# Substitutions in a nanobody designed against a bacterial MoaD/ThiS family protein

The starting design is a 116-residue nanobody modelled against a helical patch and neighbouring loop of a bacterial MoaD/ThiS family protein. All structures and binding outcomes here come from computation, not measurement.

Target: MMARVEVQLPSVFTPIVAGRLAFALEAESLRAAWQALRRERPEVGLHLFDENGELRRHVLCFHNDRNSRWLQGGDAPLRDGDTLLFMQAVSGG

Starting nanobody: QVQLQESGGGLVQAGGSLRLSCAASGNTSSIYAMGWYRQAPGKEREFVAGILDGYPAYADSVKGRFTISRDNAKNTVYLQMNSLKPEDTAVYYCAAWLDLSLARYWGQGTQVTVSS

Folding the sequences together gives this model.
């Protein structure tokens, strides 16, 4: 079942998306949403995912309030109104 | 600092092919990704293709016709452009990314003109 979710990008993406850091996306599951993002927003996808479609090592994705890396099976169904929040881990300086 | 120099642009008839090259020099060890953008007259610069760790990404308008590749030993990225259309006419810019800020380093651009 396709769900309409909101993708939210970290502010570092501002030049890539012309300031549109939040937008809607339709997908059935978290993993399907990642693939749709790669397909529909290839410039964004280049910086979020590796060659296998997994999150890059410094990239986090929260499905609502849950870190995707803690999900059993690595996937979850989506529901209308869900949020996918992408963040970058900050290196110590 | 990184400097990017494009080459390979020119005039070609529709249906033809061109191969663009972009050589990086300077502090190139920090480059983690490279790519190509283009800007047609009166339009915003748009993403064409990018490559990171062998992972290519393409804009829908060029998928299947353009191929990006990178020679890490030469710090050079290539764009093979096949089945060219007049709509592909633009200045093509090489881009490089050096860190997680996603700031783009730009080349000077190379003109590609596709005539019908």

Numbering is sequential along each chain, not an antibody scheme. In CDR3, Leu102 lies against the target's Val12, Phe13, Ile16 and His47, while Arg104 forms a salt bridge with its Glu43. Framework residues Tyr37 and Phe47 also meet that glutamate. CDR1's Tyr32 touches the target's His47, and CDR2 reaches the target loop bearing Asp50, Glu51 and Arg56.

Each step alters the parent, the best nanobody so far, which stays unless a variant improves on it.

## 1. Position 57

Serine in place of CDR2's Ala57 is predicted to diminish binding. Alanine packs against the target's Pro42, whereas serine hydrogen-bonds to that proline's backbone and touches Leu46. The bond may not repay the cost of burying a hydroxyl.

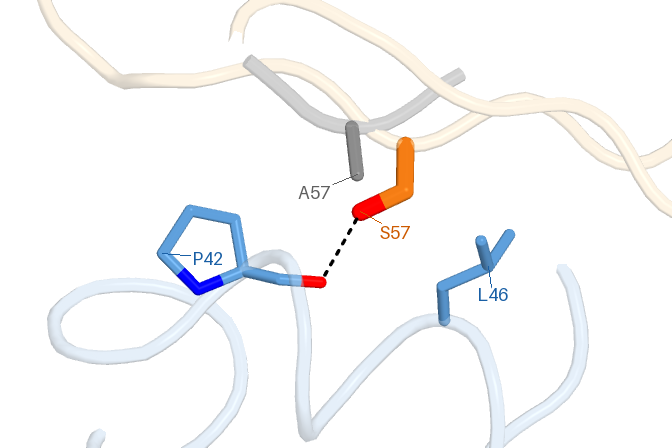
Serine in place of Ala57 near target Pro42 and Leu46, with the old side chain gray, the new one orange and target residues blue. These views use one predicted model apiece and draw its polar contacts as dashes; the text follows the consensus of the predictions, so the two can differ.

## 2. Position 53

With tyrosine in place of CDR2's Asp53, predicted binding is reduced. Aspartate only grazes the target's Glu51, and tyrosine finds no lasting partner. So small a contact change leaves the loss unexplained.

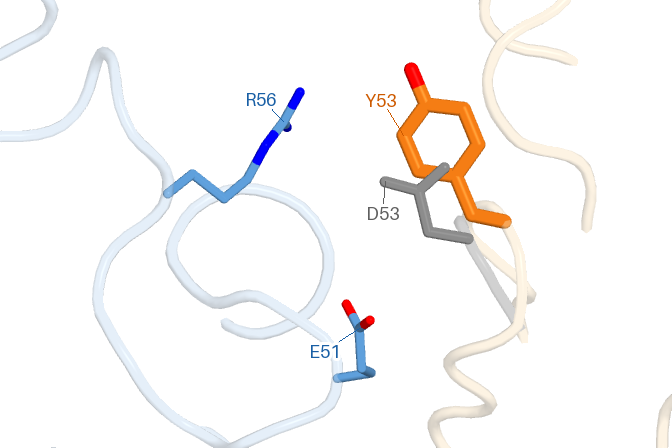
Tyrosine in place of Asp53, with target Glu51 and Arg56.

## 3. Positions 54, 55 and 103

Alanine in place of Gly54, threonine in place of Tyr55 and glutamate in place of Ala103 are together predicted to boost binding. This variant becomes the parent.

In CDR2, threonine gives up tyrosine's contacts with target Arg38 and Leu46, keeps those with Asp50 and Glu51, and hydrogen-bonds to the Glu51 backbone. A short polar side chain may fit this loop better. Ala54 brushes target Glu51, the nanobody's Leu52 gains target Leu46, and CDR3's Glu103 now rests on target Pro15. The credit cannot be divided.

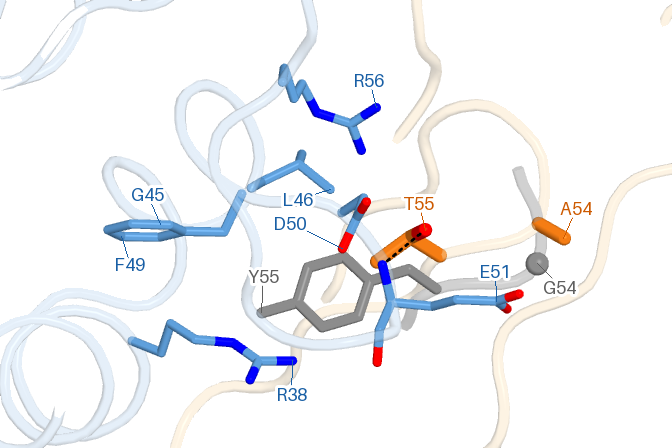
Threonine in place of Tyr55 and alanine in place of Gly54, near target Asp50 and Glu51.

## 4. Positions 51, 52 and 102

Methionine in place of Ile51, tyrosine in place of Leu52 and tryptophan in place of Leu102 leave predicted binding greatly reduced. No reliable complex emerges. Both leucines pack against the target in the parent, so larger rings may crowd the interface.

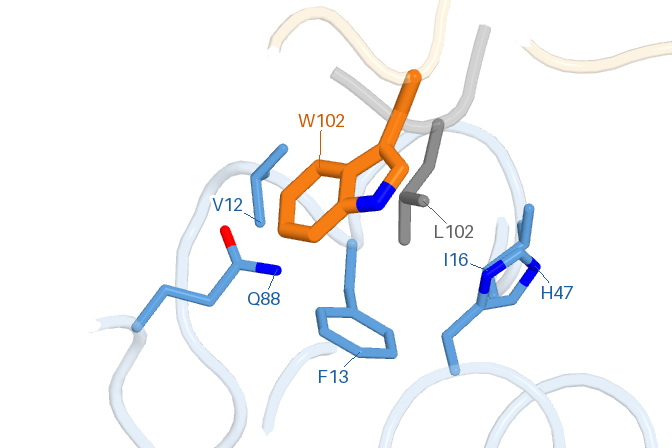
Tryptophan in place of Leu102, overlaid on the parent's pose beside target Val12, Phe13, Ile16 and His47.

## 5. Position 52

Glutamate in place of CDR2's Leu52 is predicted to diminish binding sharply. It forms a salt bridge with target Arg56 but loses target Leu46. Across the interface, CDR3's packing on target Pro15 and Ile16 also slips. Nonpolar contact seems worth more here than a charge pair.

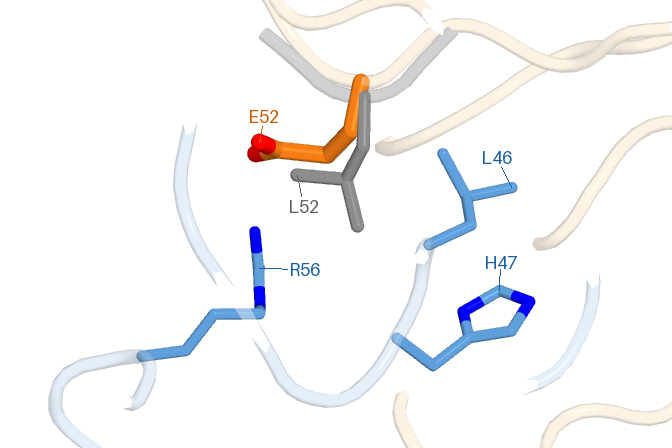
Glutamate in place of Leu52, with target Leu46, His47 and Arg56.

## 6. Positions 100, 101 and 104

Predicted binding is reduced with asparagine in place of Leu100, leucine in place of Ser101 and leucine in place of Arg104. Asn100 stays peripheral, while Leu101 gains the target's Val12, Phe13, Ile16 and His47. However, arginine's salt bridge to target Glu43 and hydrogen bond to the target's Pro15 backbone vanish, as does the nanobody's Tyr37 bond to that glutamate. These polar losses plausibly outweigh the added packing.

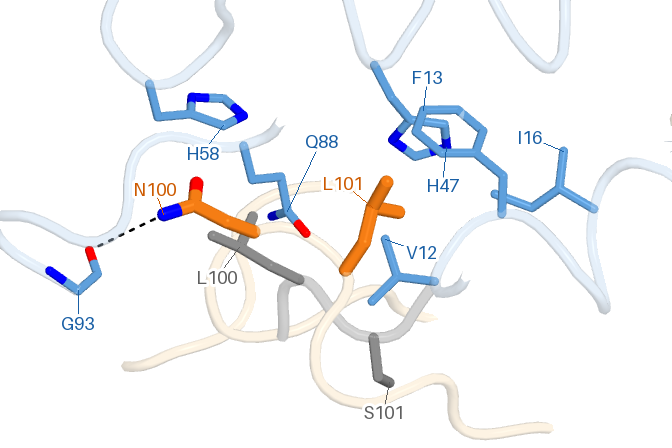
Leucine in place of Ser101 and asparagine in place of Leu100, near target Val12, Phe13, Ile16 and His47.

## 7. Position 56

Threonine in place of CDR2's Pro56 is predicted to boost binding, and is carried forward. Neither residue holds a target contact, but the neighbours gain: Ala54 packs on target Glu51, and Thr55 adds a hydrogen bond to it and reaches target Leu46. Removing proline's backbone restraint may let the loop settle closer.

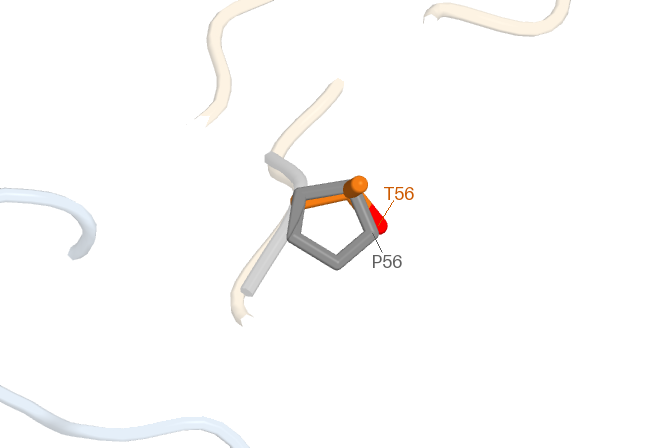
Threonine in place of Pro56, with no target residue close enough to draw.

## 8. Position 99

Arginine in place of CDR3's Asp99 leaves predicted binding essentially unchanged. Neither side chain engages the target, which probably explains why reversing the charge matters so little.

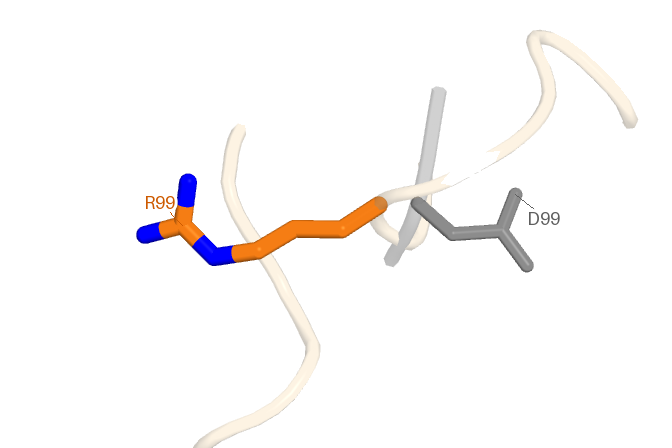
Arginine in place of Asp99, with no target residue close enough to draw.

## 9. Positions 51, 52 and 58

Valine in place of both Ile51 and Leu52, with lysine in place of Tyr58, is predicted to diminish binding. Val52 still meets target Leu46 and Arg56, the other two positions remain marginal, and the nanobody's Asp53 even gains a salt bridge to target Arg56. The contacts do not account for the decline.

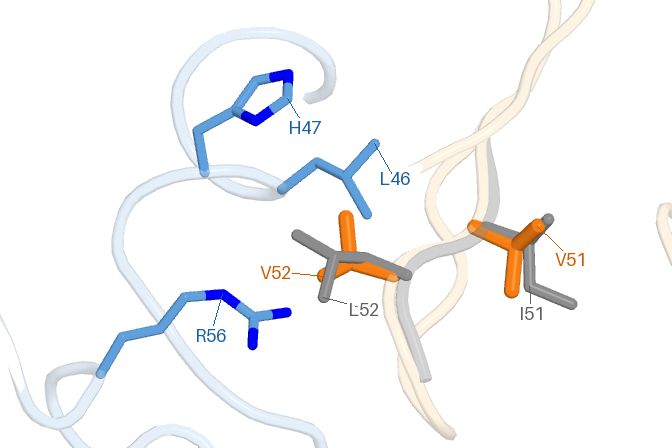
Valines in place of Leu52 and Ile51, with target Leu46, His47 and Arg56.

## 10. Positions 32, 59 and 102

When the nanobody takes leucine in place of both Tyr32 and Ala59, and tyrosine in place of Leu102, predicted binding is reduced. Tyr102 keeps leucine's partners and hydrogen-bonds to target Gln88. But Leu32 scarcely reaches target His47, Tyr37 loses target Glu43, and Ala54 loses target Glu51. The new bond apparently cannot offset this loosening.

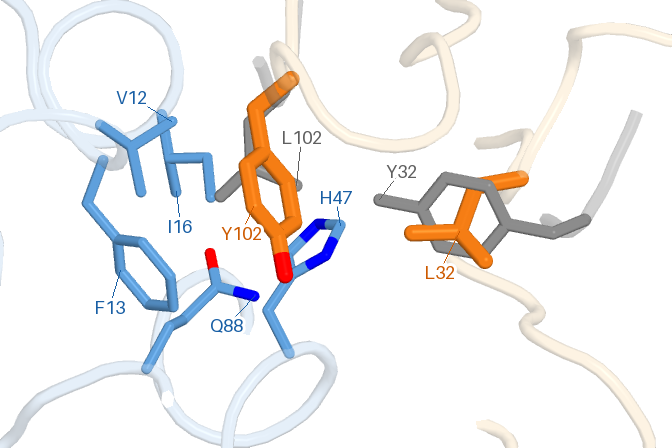
Tyrosine in place of Leu102 and leucine in place of Tyr32, near target Ile16, His47 and Gln88.

## 11. Positions 50, 58 and 102

Methionine in place of Gly50, phenylalanine in place of Tyr58 and aspartate in place of Leu102 are predicted to diminish binding severely. The nanobody finds no dependable placement. Aspartate would bring a charge against the target's nonpolar Val12, Phe13 and Ile16, though methionine could also crowd its Leu46.

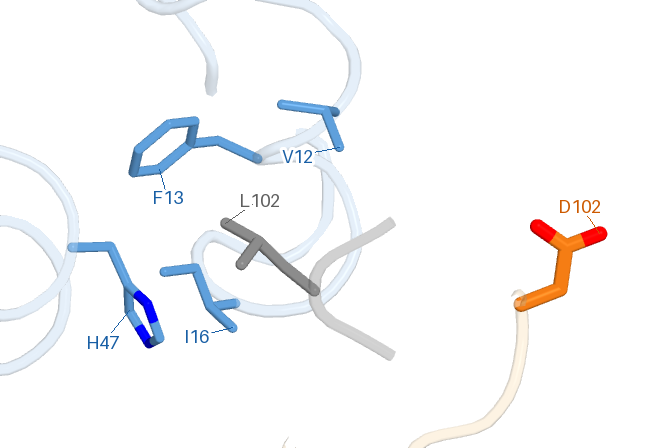
Aspartate in place of Leu102, overlaid on the parent's pose beside target Val12, Phe13, Ile16 and His47.

## 12. Positions 32, 54 and 55

With glutamine in place of Tyr32, histidine in place of Ala54 and phenylalanine in place of Thr55, predicted binding is greatly reduced. His54 keeps target Glu51, and Phe55 spreads over more of the target, yet threonine's hydrogen bonds to target Glu51 and Arg56 are gone. Gln32 only skims target His47. Broader coverage seems a poor substitute for those specific contacts.

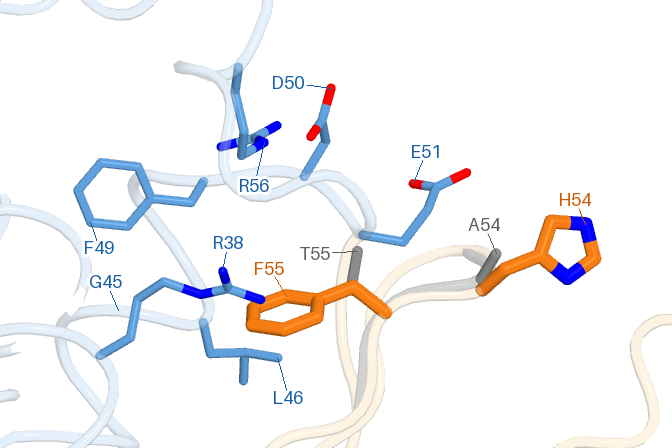
Phenylalanine in place of Thr55 and histidine in place of Ala54, near target Leu46, Phe49, Asp50 and Glu51.

## 13. Positions 98, 100 and 101

Predicted binding is about the same with isoleucine in place of Leu98, glycine in place of Leu100 and threonine in place of Ser101. These CDR3 positions at most brush the target before and after, so little appears to be at stake.

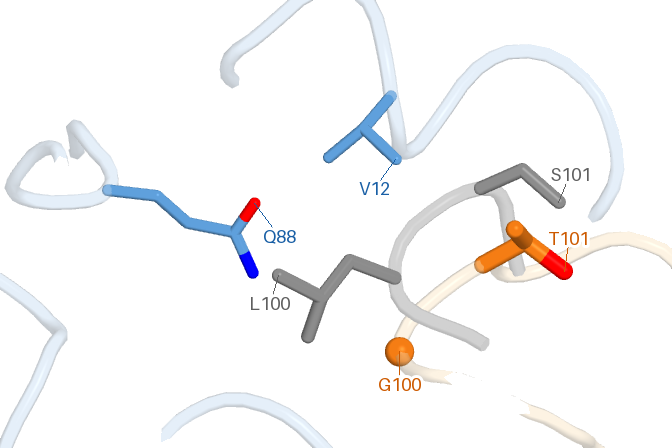
Glycine in place of Leu100 and threonine in place of Ser101, with target Val12 and Gln88.

## 14. Position 103

Leucine in place of CDR3's Glu103 leaves predicted binding practically unchanged. Both rest on target Pro15, suggesting that this contact uses the side chain's carbon atoms and needs no charge.

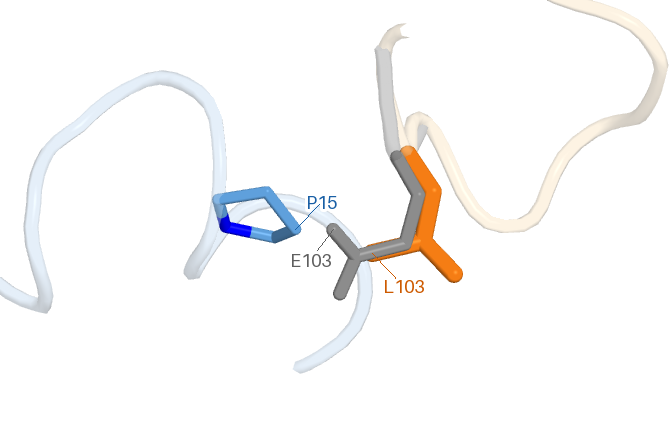
Leucine in place of Glu103, with target Pro15.

## 15. Position 102

Phenylalanine in place of CDR3's Leu102 is predicted to diminish binding substantially. The ring meets the same target residues, Val12, Phe13, Ile16 and His47, but nearby Arg104 loses its packing on target Ile16. That only partly explains so large a drop; a flat ring may fit less well than branched leucine.

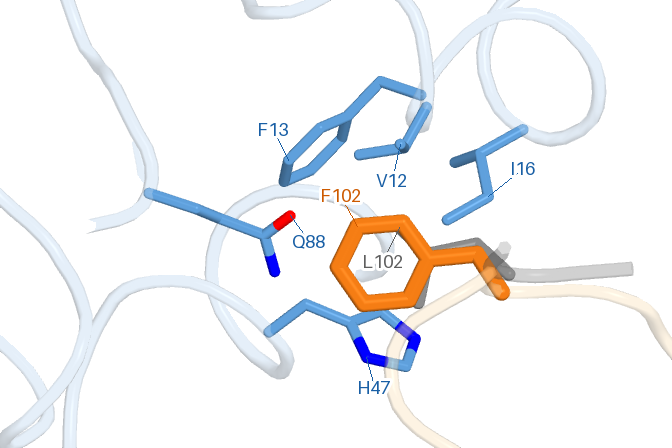
Phenylalanine in place of Leu102, with target Val12, Phe13, Ile16 and His47.

## 16. Positions 32, 55 and 100

Leucine in place of both Tyr32 and Thr55, with histidine in place of Leu100, leaves predicted binding sharply reduced. The modelled arrangement is too uncertain to read. Leu55 cannot supply threonine's hydroxyl to the target loop, which is one possible cause.

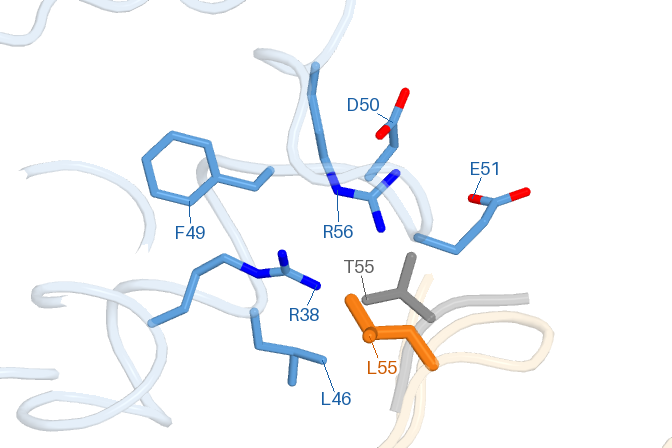
Leucine in place of Thr55, overlaid on the parent's pose near target Asp50, Glu51 and Arg56.

## 17. Position 101

Tryptophan in place of CDR3's Ser101 is predicted to diminish binding. Serine lightly touches target Val12 and Pro15, while tryptophan packs on Val12 alone. The contacts give no clear cause, though the bulk may strain CDR3.

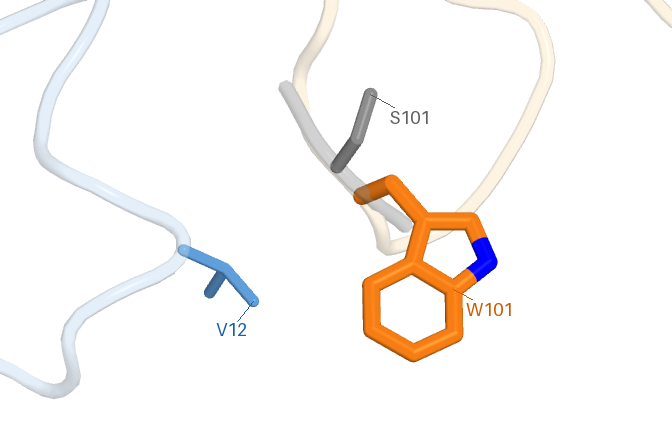
Tryptophan in place of Ser101, with target Val12.

## 18. Positions 28, 59 and 100

With valine in place of Thr28, isoleucine in place of Ala59 and glycine in place of Leu100, predicted binding is improved, making this the parent. Val28 and Gly100 have no steady target partner, and Ile59, like alanine, just grazes target Pro42. Any benefit is presumably indirect, perhaps through loop shape, and belongs to the set.

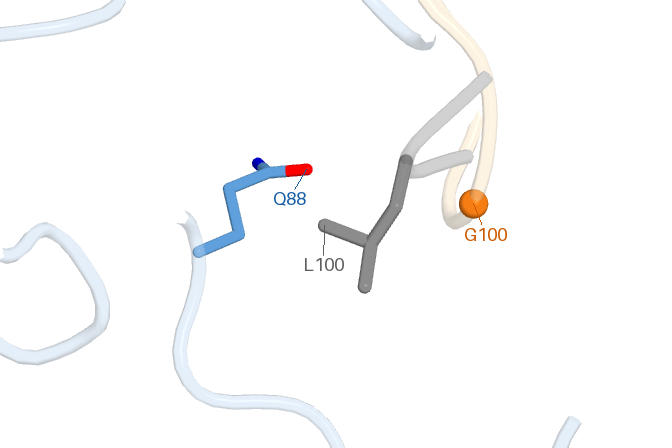
Glycine in place of Leu100, with target Gln88.

## 19. Positions 32, 55 and 102

Leucine in place of Tyr32, isoleucine in place of Thr55 and histidine in place of Leu102 are predicted to diminish binding drastically. No trustworthy complex results. All three replaced residues touch the target in the parent, so the damage may be shared.

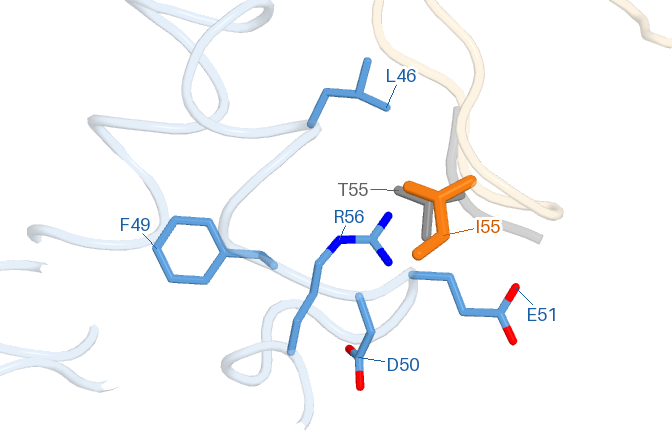
Isoleucine in place of Thr55, overlaid on the parent's pose near target Asp50, Glu51 and Arg56.

## What the predictions favor

The best design comes from step 18 and carries Val28, Ala54, Thr55, Thr56, Ile59, Gly100 and Glu103. Its predicted binding is greatly improved over the start, and its interface is modelled with confidence.

Final nanobody: QVQLQESGGGLVQAGGSLRLSCAASGNVSSIYAMGWYRQAPGKEREFVAGILDATTAYIDSVKGRFTISRDNAKNTVYLQMNSLKPEDTAVYYCAAWLDGSLERYWGQGTQVTVSS

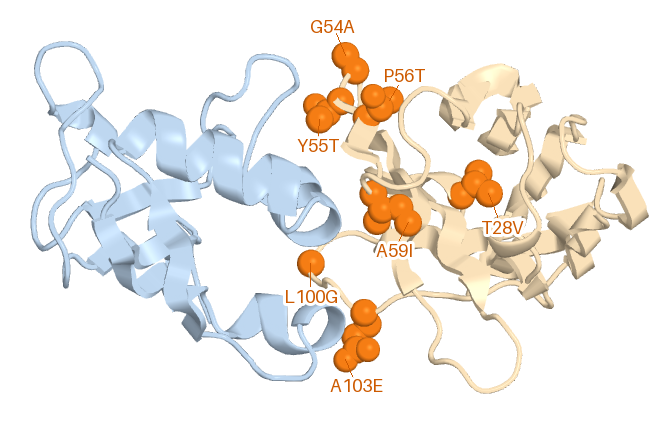
The final complex, with the target pale blue, the nanobody pale orange and side chains that differ from the start as orange spheres.

The predictions favor leucine at two nanobody positions: 102, against target Phe13, Ile16 and His47, and 52, against target Leu46 and Arg56. Every variant replacing either fares worse, and single substitutions argue against phenylalanine at 102 and glutamate at 52.

For the target's Asp50, Glu51 and Arg56, they favor a small hydrogen-bonding threonine at nanobody position 55, with threonine rather than proline beside it at 56. They also favor keeping Arg104 and Tyr37 on target Glu43, Phe47 and Ala57 on target Pro42, and Tyr32 on target His47, although of these only Ala57 is varied alone.

Nanobody positions 99 and 103 tolerate changes in charge. The predictions discourage bulky residues at 53 and 101, and trading an established contact for a new hydrogen bond, salt bridge or larger ring.